# Side-chain changes in a nanobody against a bacterial DUF2778 protein

The surface covered by this nanobody consisted mostly of loops, bordered by short stretches of strand, on a bacterial DUF2778 domain-containing protein. All structures and binding outcomes described here were computed rather than measured.

Target sequence: MYRYHQSTGVFERDGVTLFTGYAGHGAGVNNPSLQQQHNVGPLPQGRYTMLQFVAKATKTGLGTIRLQPDPANQMFGRSAFCIHGDNSAHNRSASTGCIIIGRAPDRQAIWNDPDHDVEVVG

Starting nanobody sequence: DVQLVESGGGLVNPGGSLRLSCAASGRTIRYDDMGWFRQAPGKEREFVVAISPDGRTYDAVSLEGRFTISRDNAKNTVYLQINSLRPEDTAVYYCASITLWDGADYSDASDYDYWGQGTLVTVSS

Modelled complex:
């Protein structure tokens, strides 16, 4: 089970920290209280499944993992979240809610793991 | 070449029901969020309802749950069931898809990448 912590950006596997990234934009970066806010808050808390890997996505670049929310999640009308890379400036502004893990090989390794379950927590 | 083609529009009496279809070609919709919008004469296009790849739905609150979206991924098709039709539901209904995953809001038309040509629903007064 992968777990992403909204407040810290910690991305872990079975309790072991693998990466630190971010999700959200501006005041919403790593701010769980803004998870309902379109284009600002991180993706909402809940369970997700890694649905698809897109090797070269038009908008998000190399190595994009599409996330499918569990039916029980409260999504607040938000959708189409993924794990993708940072922008070329590496200035923590590439997300409007998606999880950013900066290195493409790291995202490939996440996808190659047969465990595609991700829980997003506060 | 991705195409979304709506069908099933027509003239209906108030209180009636109608089922619209949206057939997709050029890509599978299995991994796409799908939505319905409508545009009445002289008004801006408004969000009706959306459905996630796994079947989660999100409705416009102002439409009181009279609109139900469904999907049949095997047929690459999305449906809109409209119940308890009213004259104010007269509009062109558009099917649309979200295919570029960068975080989206279902009610924001600018987040939809492909659009159909629309099908007219007329509710007699």
């Amino acid at each position: 089970m992968y777990r992403y912590h909204q407040s810290t950006g910690v991305f872990e596997r079975d309790g072991v920290t693998l990466f630190t990234g971010y999700a959200g934009h501006g005041a919403g970066v790593n701010n769980p209280s803004l998870q309902q806010q379109h284009n600002v808050g991180p993706l909402p808390q809940g369970r997700y499944t890694m649905l698809q890997f897109v090797a070269k996505a038009t908008k998000t670049g190399l190595g994009t993992i599409r996330l499918q929310p569990d039916p029980a999640n409260q999504m607040f009308g938000r959708s189409a979240f993924c794990i993708h890379g940072d922008n070329s400036a590496h200035n923590r502004s590439a997300s409007t809610g998606c999880i950013i893990i900066g290195r493409a090989p790291d995202r490939q390794a996440i996808w190659n793991d047969p465990d595609h379950d991700v829980e997003v927590v506060g | 070449d991705v195409q979304l083609v709506e069908s099933g529009g027509g003239l209906v009496n108030p209180g009636g029901s109608l089922r619209l279809s949206c057939a997709a070609s050029g890509r599978t919709i299995r991994y796409d969020d799908m939505g319905w919008f409508r545009q009445a004469p002289g008004k801006e296009r408004e969000f009706v309802v959306a459905i996630s790849p796994d079947g989660r739905t999100y409705d416009a609150v102002s439409l009181e749950g009279r609109f139900t979206i469904s999907r049949d991924n095997a047929k690459n098709t999305v449906y809109l069931q409209i119940n308890s039709l009213r004259p104010e539901d007269t509009a062109v209904y558009y099917c649309a898809s979200i295919t570029l995953w960068d975080g989206a809001d279902y009610s924001d038309a600018s987040d939809y990448d492909y659009w159909g040509q629309g099908t007219l629903v007329t509710v007699s007064s």

Residues are numbered sequentially along each chain, not by an antibody convention. In the starting model, the binder's CDR3 ran alongside target residues Gly77 to Ala80, forming backbone hydrogen bonds, and also reached His38, Lys59 and Arg66. CDR2 covered the target from Gln68 to Gly77, and CDR1 rested on Leu51 and Gln52. Each mutant was compared with its parent sequence, the best design up to that point.

## Mutant 1: D102A+G103W

In silico, the affinity of D102A+G103W declined relative to the parent sequence. The binder's Asp102 had formed a salt bridge with the target's Lys59, and both it and Gly103 had hydrogen-bonded to the backbone of Ala80. The mutant could not be placed reliably on the target. Alanine removed the charge and tryptophan may have crowded the paired backbones, but the two effects could not be separated.

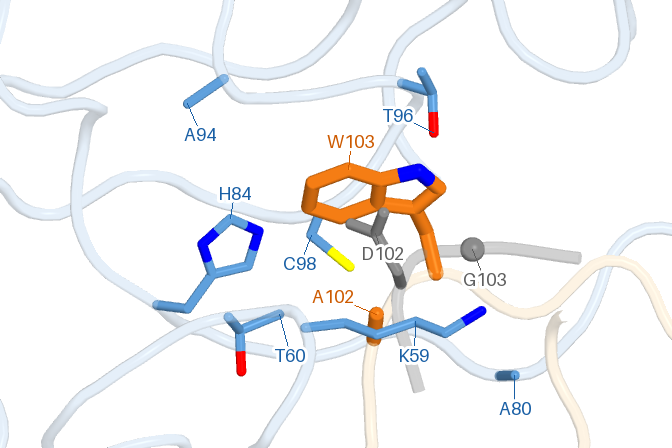
D102A+G103W near the target's Lys59, Ala80 and Thr96, with old side chains in gray, new ones in orange and target residues in blue. Only one of the repeated predictions is pictured each time, with dashes for its possible hydrogen bonds; some don't hold up in repeat predictions, and the text doesn't count them.

## Mutant 2: Y58G+L100F

Y58G+L100F was predicted to make the nanobody a poorer binder. Tyr58 in CDR2 had packed against the target's Phe76 and Gly77, whereas Leu100 in CDR3 had only grazed Thr58. No dependable model of the complex emerged. Loss of the tyrosine ring was a plausible cause, though the added bulk at position 100 may have contributed.

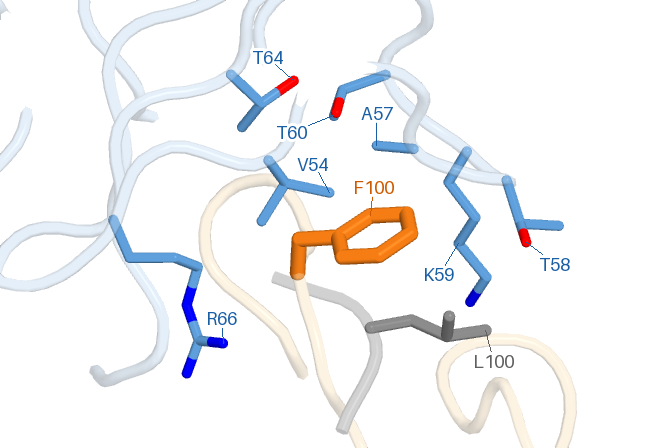
L100F beside the target's Thr58, Lys59 and Arg66.

## Mutant 3: D54W+D105F

The binder was changed by D54W+D105F, and predicted binding was impaired. Asp54 had lain against the target's Gln68, and Asp105 against His38. Both small, charged side chains became large aromatic ones, and the binding orientation became uncertain, leaving no way to tell which was responsible.

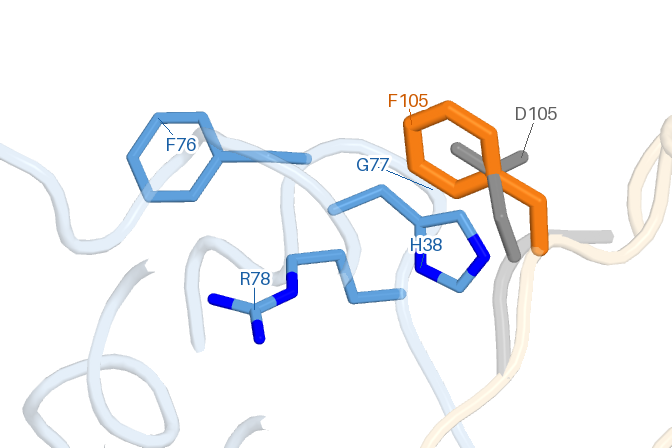
D105F among the target's His38, Phe76, Gly77 and Arg78.

## Mutant 4: D102E+D108E

With D102E+D108E, the model suggested looser binding. Both changes kept the negative charge while lengthening the side chain, yet no trustworthy complex resulted. The binder's Asp108 had scarcely reached the target's His38, whereas Asp102 was closely engaged with Lys59, Thr60, Ala80 and Thr96. A need for aspartate's shorter reach at 102 was therefore a reasonable, though unproven, explanation.

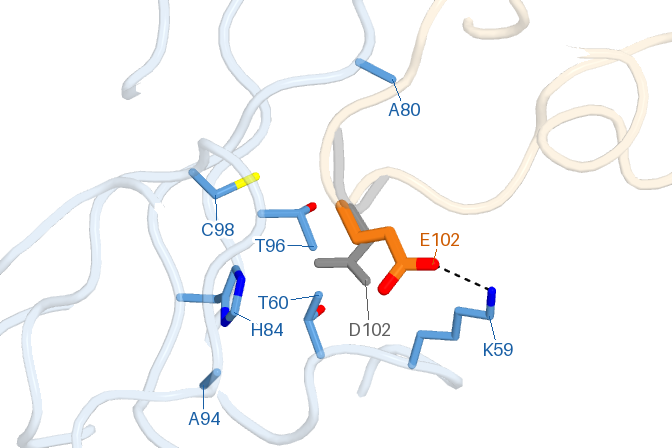
D102E near the target's Lys59, Thr60 and His84.

## Mutant 5: Y106S

The computed affinity of Y106S fell below that of the parent sequence. The binder's Tyr106 had packed on the target's Gly77 and Ser79 and shared a backbone hydrogen bond with Gly77. Serine could in principle make the same bond, but the mutant found no well-defined position. This suggested that side-chain bulk helped to seat the loop.

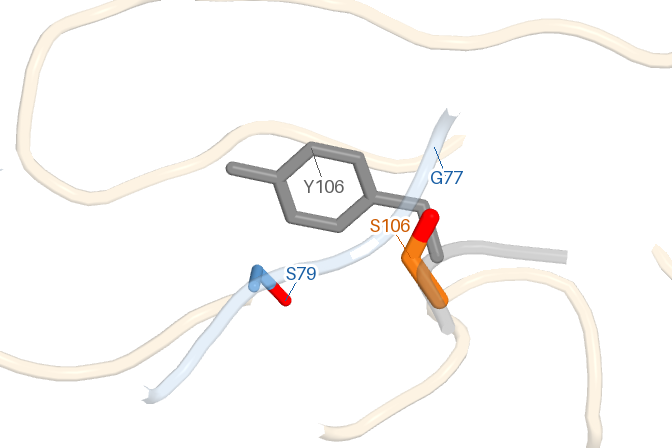
Y106S next to the target's Gly77 and Ser79.

## Mutant 6: R56N+L100H

R56N+L100H was predicted to weaken the binder. Arg56 in CDR2 had hydrogen-bonded to the backbone of the target's Asp70, Pro71 and Asn73 while packing on Pro71 and Met75; Leu100 had been peripheral. The new complex was too uncertain to interpret. Asparagine probably lacked the reach to replace arginine, although this pair did not isolate that effect, and the starting design remained the parent sequence.

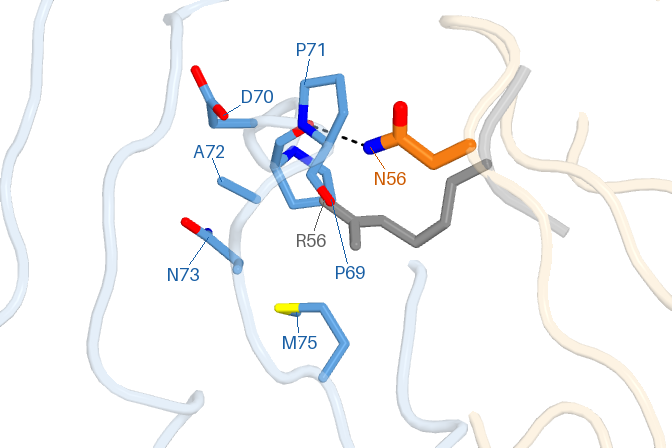
R56N facing the target's Asp70, Pro71, Asn73 and Met75.

## Mutant 7: D108Y

The D108Y change enhanced predicted binding. Where the binder's aspartate had only brushed the target's His38, tyrosine packed against it. The broad aromatic ring probably covered an imidazole that the short carboxylate had left exposed. This mutant became the parent sequence.

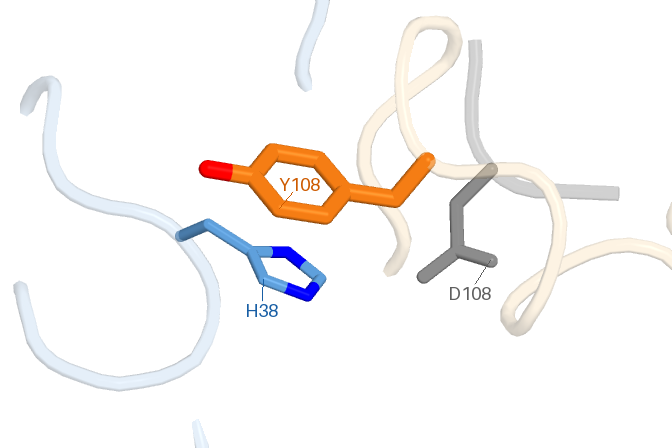
D108Y beside the target's His38.

## Mutant 8: D105H+Y106L

With D105H+Y106L, the nanobody appeared in the model to bind far more tightly. The binder's His105 kept the aspartate's contact with the target's His38, added packing on Gly77 and hydrogen-bonded to the backbone of Phe76. Leu106 retained the backbone bond to Gly77 and the packing on Ser79, but no longer packed on Gly77. Elsewhere, the binder's Asp33 gained a hydrogen bond to Ser79, and Tyr58 lost contact with Phe76.

Histidine can both stack and hydrogen-bond, which seemed to suit this site, while leucine supplied bulk that serine had lacked. Neither change could be credited alone, and both were carried forward.

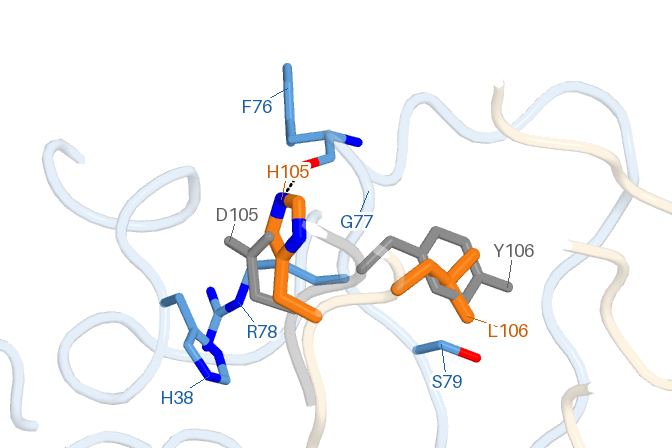
D105H+Y106L alongside the target's His38 and residues Phe76 to Ser79.

## Mutant 9: A104L

In silico, the affinity of A104L dropped sharply. The binder's Leu104 kept alanine's backbone hydrogen bond to the target's Ser79 but gained no packing. Gly103 acquired a backbone bond to Thr96, while the binder's Arg27 came close to the like-charged Arg66 of the target. Leucine may have shifted the fit unfavorably, but these contacts did not fully explain so large a loss.

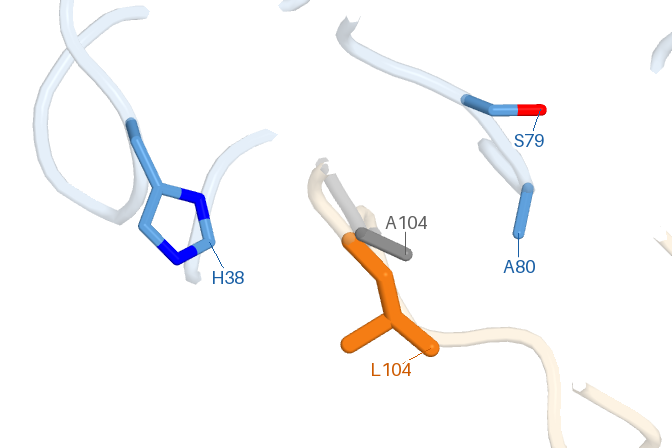
A104L near the target's His38, Ser79 and Ala80.

## Mutant 10: H105Y

H105Y was predicted to give a much poorer binder than the parent sequence. Tyrosine still packed on the target's His38 and Gly77 and also reached Arg78, but the hydrogen bond to the Phe76 backbone disappeared. The placement of histidine's ring nitrogen apparently mattered more than extra aromatic surface.

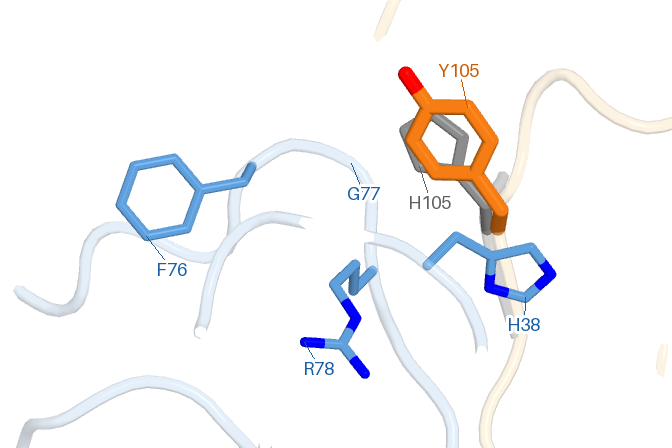
H105Y among the target's His38, Phe76, Gly77 and Arg78.

## Mutant 11: L100H

Changing the binder by L100H had essentially no net effect on predicted binding. Leu100 had by now been packing on the target's Thr58 and Lys59. Histidine kept only the Lys59 contact, and the binder's Asp102 lost its packing on that lysine while keeping the salt bridge. This tolerance pointed to R56N as the likelier liability in mutant 6. Leucine was retained.

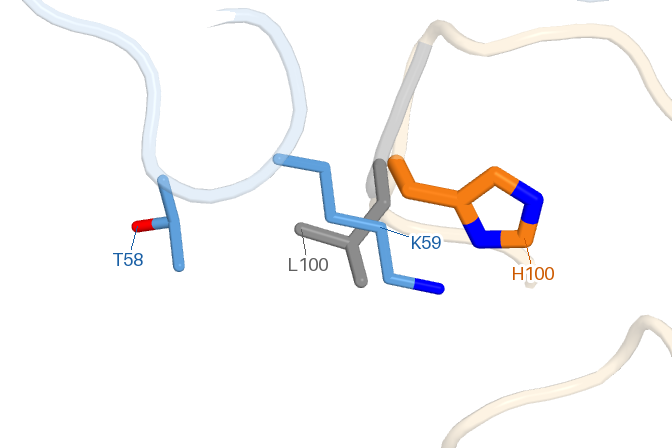
L100H beside the target's Thr58 and Lys59.

## Mutant 12: R56L

With R56L, the modelled nanobody held the target less tightly. Leucine made only glancing contact with the target's Pro71, giving up arginine's packing on Met75 and its hydrogen bonds to the backbone of Asp70, Pro71 and Asn73. As with asparagine, the result suggested that this loop called for a long side chain tipped with hydrogen-bond donors.

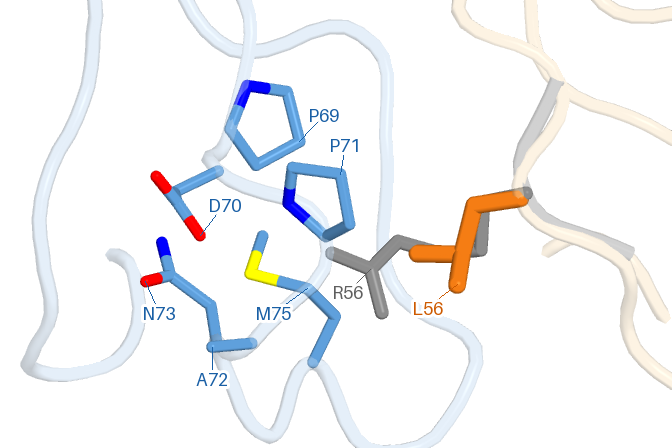
R56L facing the target's Asp70, Pro71, Asn73 and Met75.

## Mutant 13: P53F

The computed affinity of P53F improved over the parent sequence. Pro53 in CDR2 had made no lasting contact, whereas phenylalanine packed on the target's Gln68 and Pro69. The binder's Asp54 moved from Gln68 to Pro69, Trp101 lost contact with Leu67, and Leu106 lost contact with Ser79. Aromatic rings pack well against proline, and the new contact seemed to outweigh these losses. P53F joined the parent sequence.

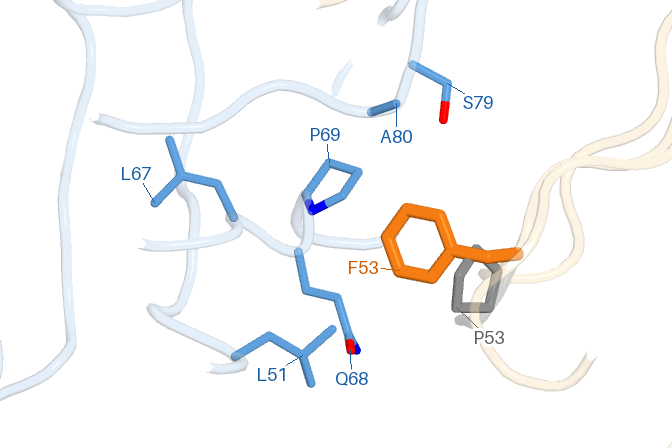
P53F near the target's Leu67, Gln68 and Pro69.

## Mutant 14: F53L

F53L was predicted to leave the nanobody a far weaker binder. Leucine touched the target's Gln68 but not Pro69. The binder's Trp101 and Leu106 recovered their contacts with Leu67 and Ser79, but the salt bridge from Asp102 to Lys59 was lost. Hydrophobicity alone thus seemed insufficient at position 53, although the distant salt bridge may have accounted for part of the decline.

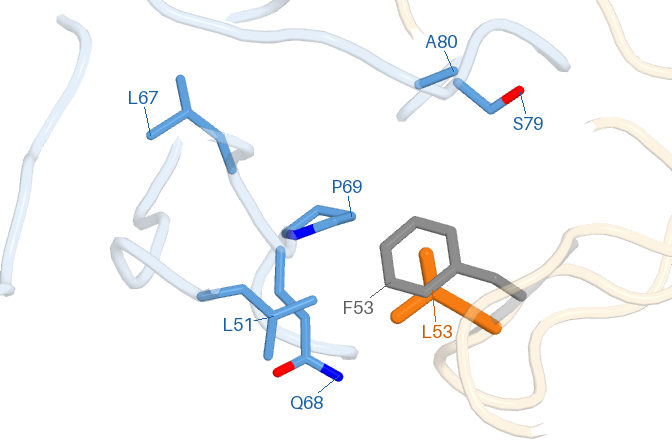
F53L near the target's Leu67, Gln68 and Pro69.

## Mutant 15: H105Y

H105Y, now made in the parent sequence carrying Phe53, impaired predicted binding. Tyrosine kept histidine's packing on the target's His38 and Arg78 and formed a hydrogen bond to the backbone of Gln36, but it lost the Gly77 contact and the Phe76 bond. The new bond apparently did not compensate, so His105 stayed.

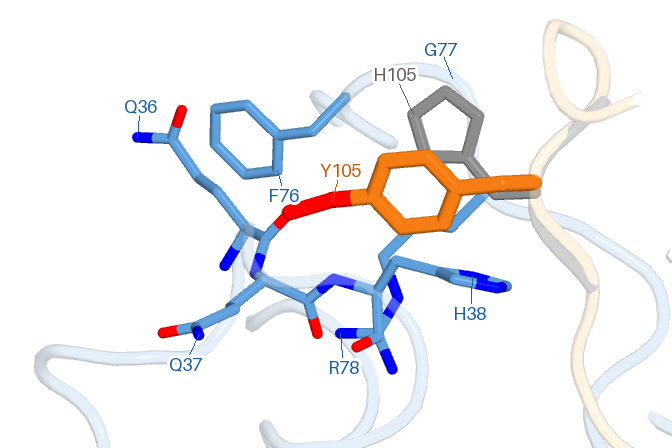
H105Y among the target's Gln36, His38, Phe76 and Arg78.

## The design with P53F+D105H+Y106L+D108Y

The best design overall was mutant 13, which had a confidently modelled interface and was predicted to bind far better than the starting nanobody.

Final sequence: DVQLVESGGGLVNPGGSLRLSCAASGRTIRYDDMGWFRQAPGKEREFVVAISFDGRTYDAVSLEGRFTISRDNAKNTVYLQINSLRPEDTAVYYCASITLWDGAHLSYASDYDYWGQGTLVTVSS

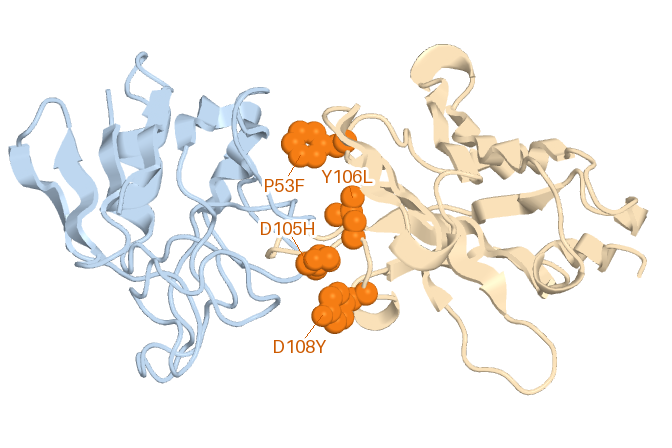
The final complex, with the target in pale blue, the binder in pale orange and side chains that differ from the start as orange spheres.

## What this target wants from a binder

The predictions favored a CDR3 whose backbone paired with the target's Gly77, Ser79 and Ala80. Within that loop they favored keeping Asp102 opposite Lys59 and His84, and small residues at 103 and 104, although 102 and 103 were changed only in double mutants. They preferred histidine at binder position 105 to bond with the Phe76 backbone, a sizeable side chain such as leucine at 106, and tyrosine at 108 against the target's His38. Position 100 accepted leucine or histidine.

In CDR2, the models favored phenylalanine at 53 over the target's Gln68 and Pro69, and arginine at 56 to bond with the backbone of Asp70 and Asn73. The binder's Tyr31, Asp33, Tyr58, Trp101 and Asp111 also contacted the target, but none was changed alone. The predictions argued against leucine at 53 or 104, a shorter side chain at 56, tyrosine at 105 and serine at 106.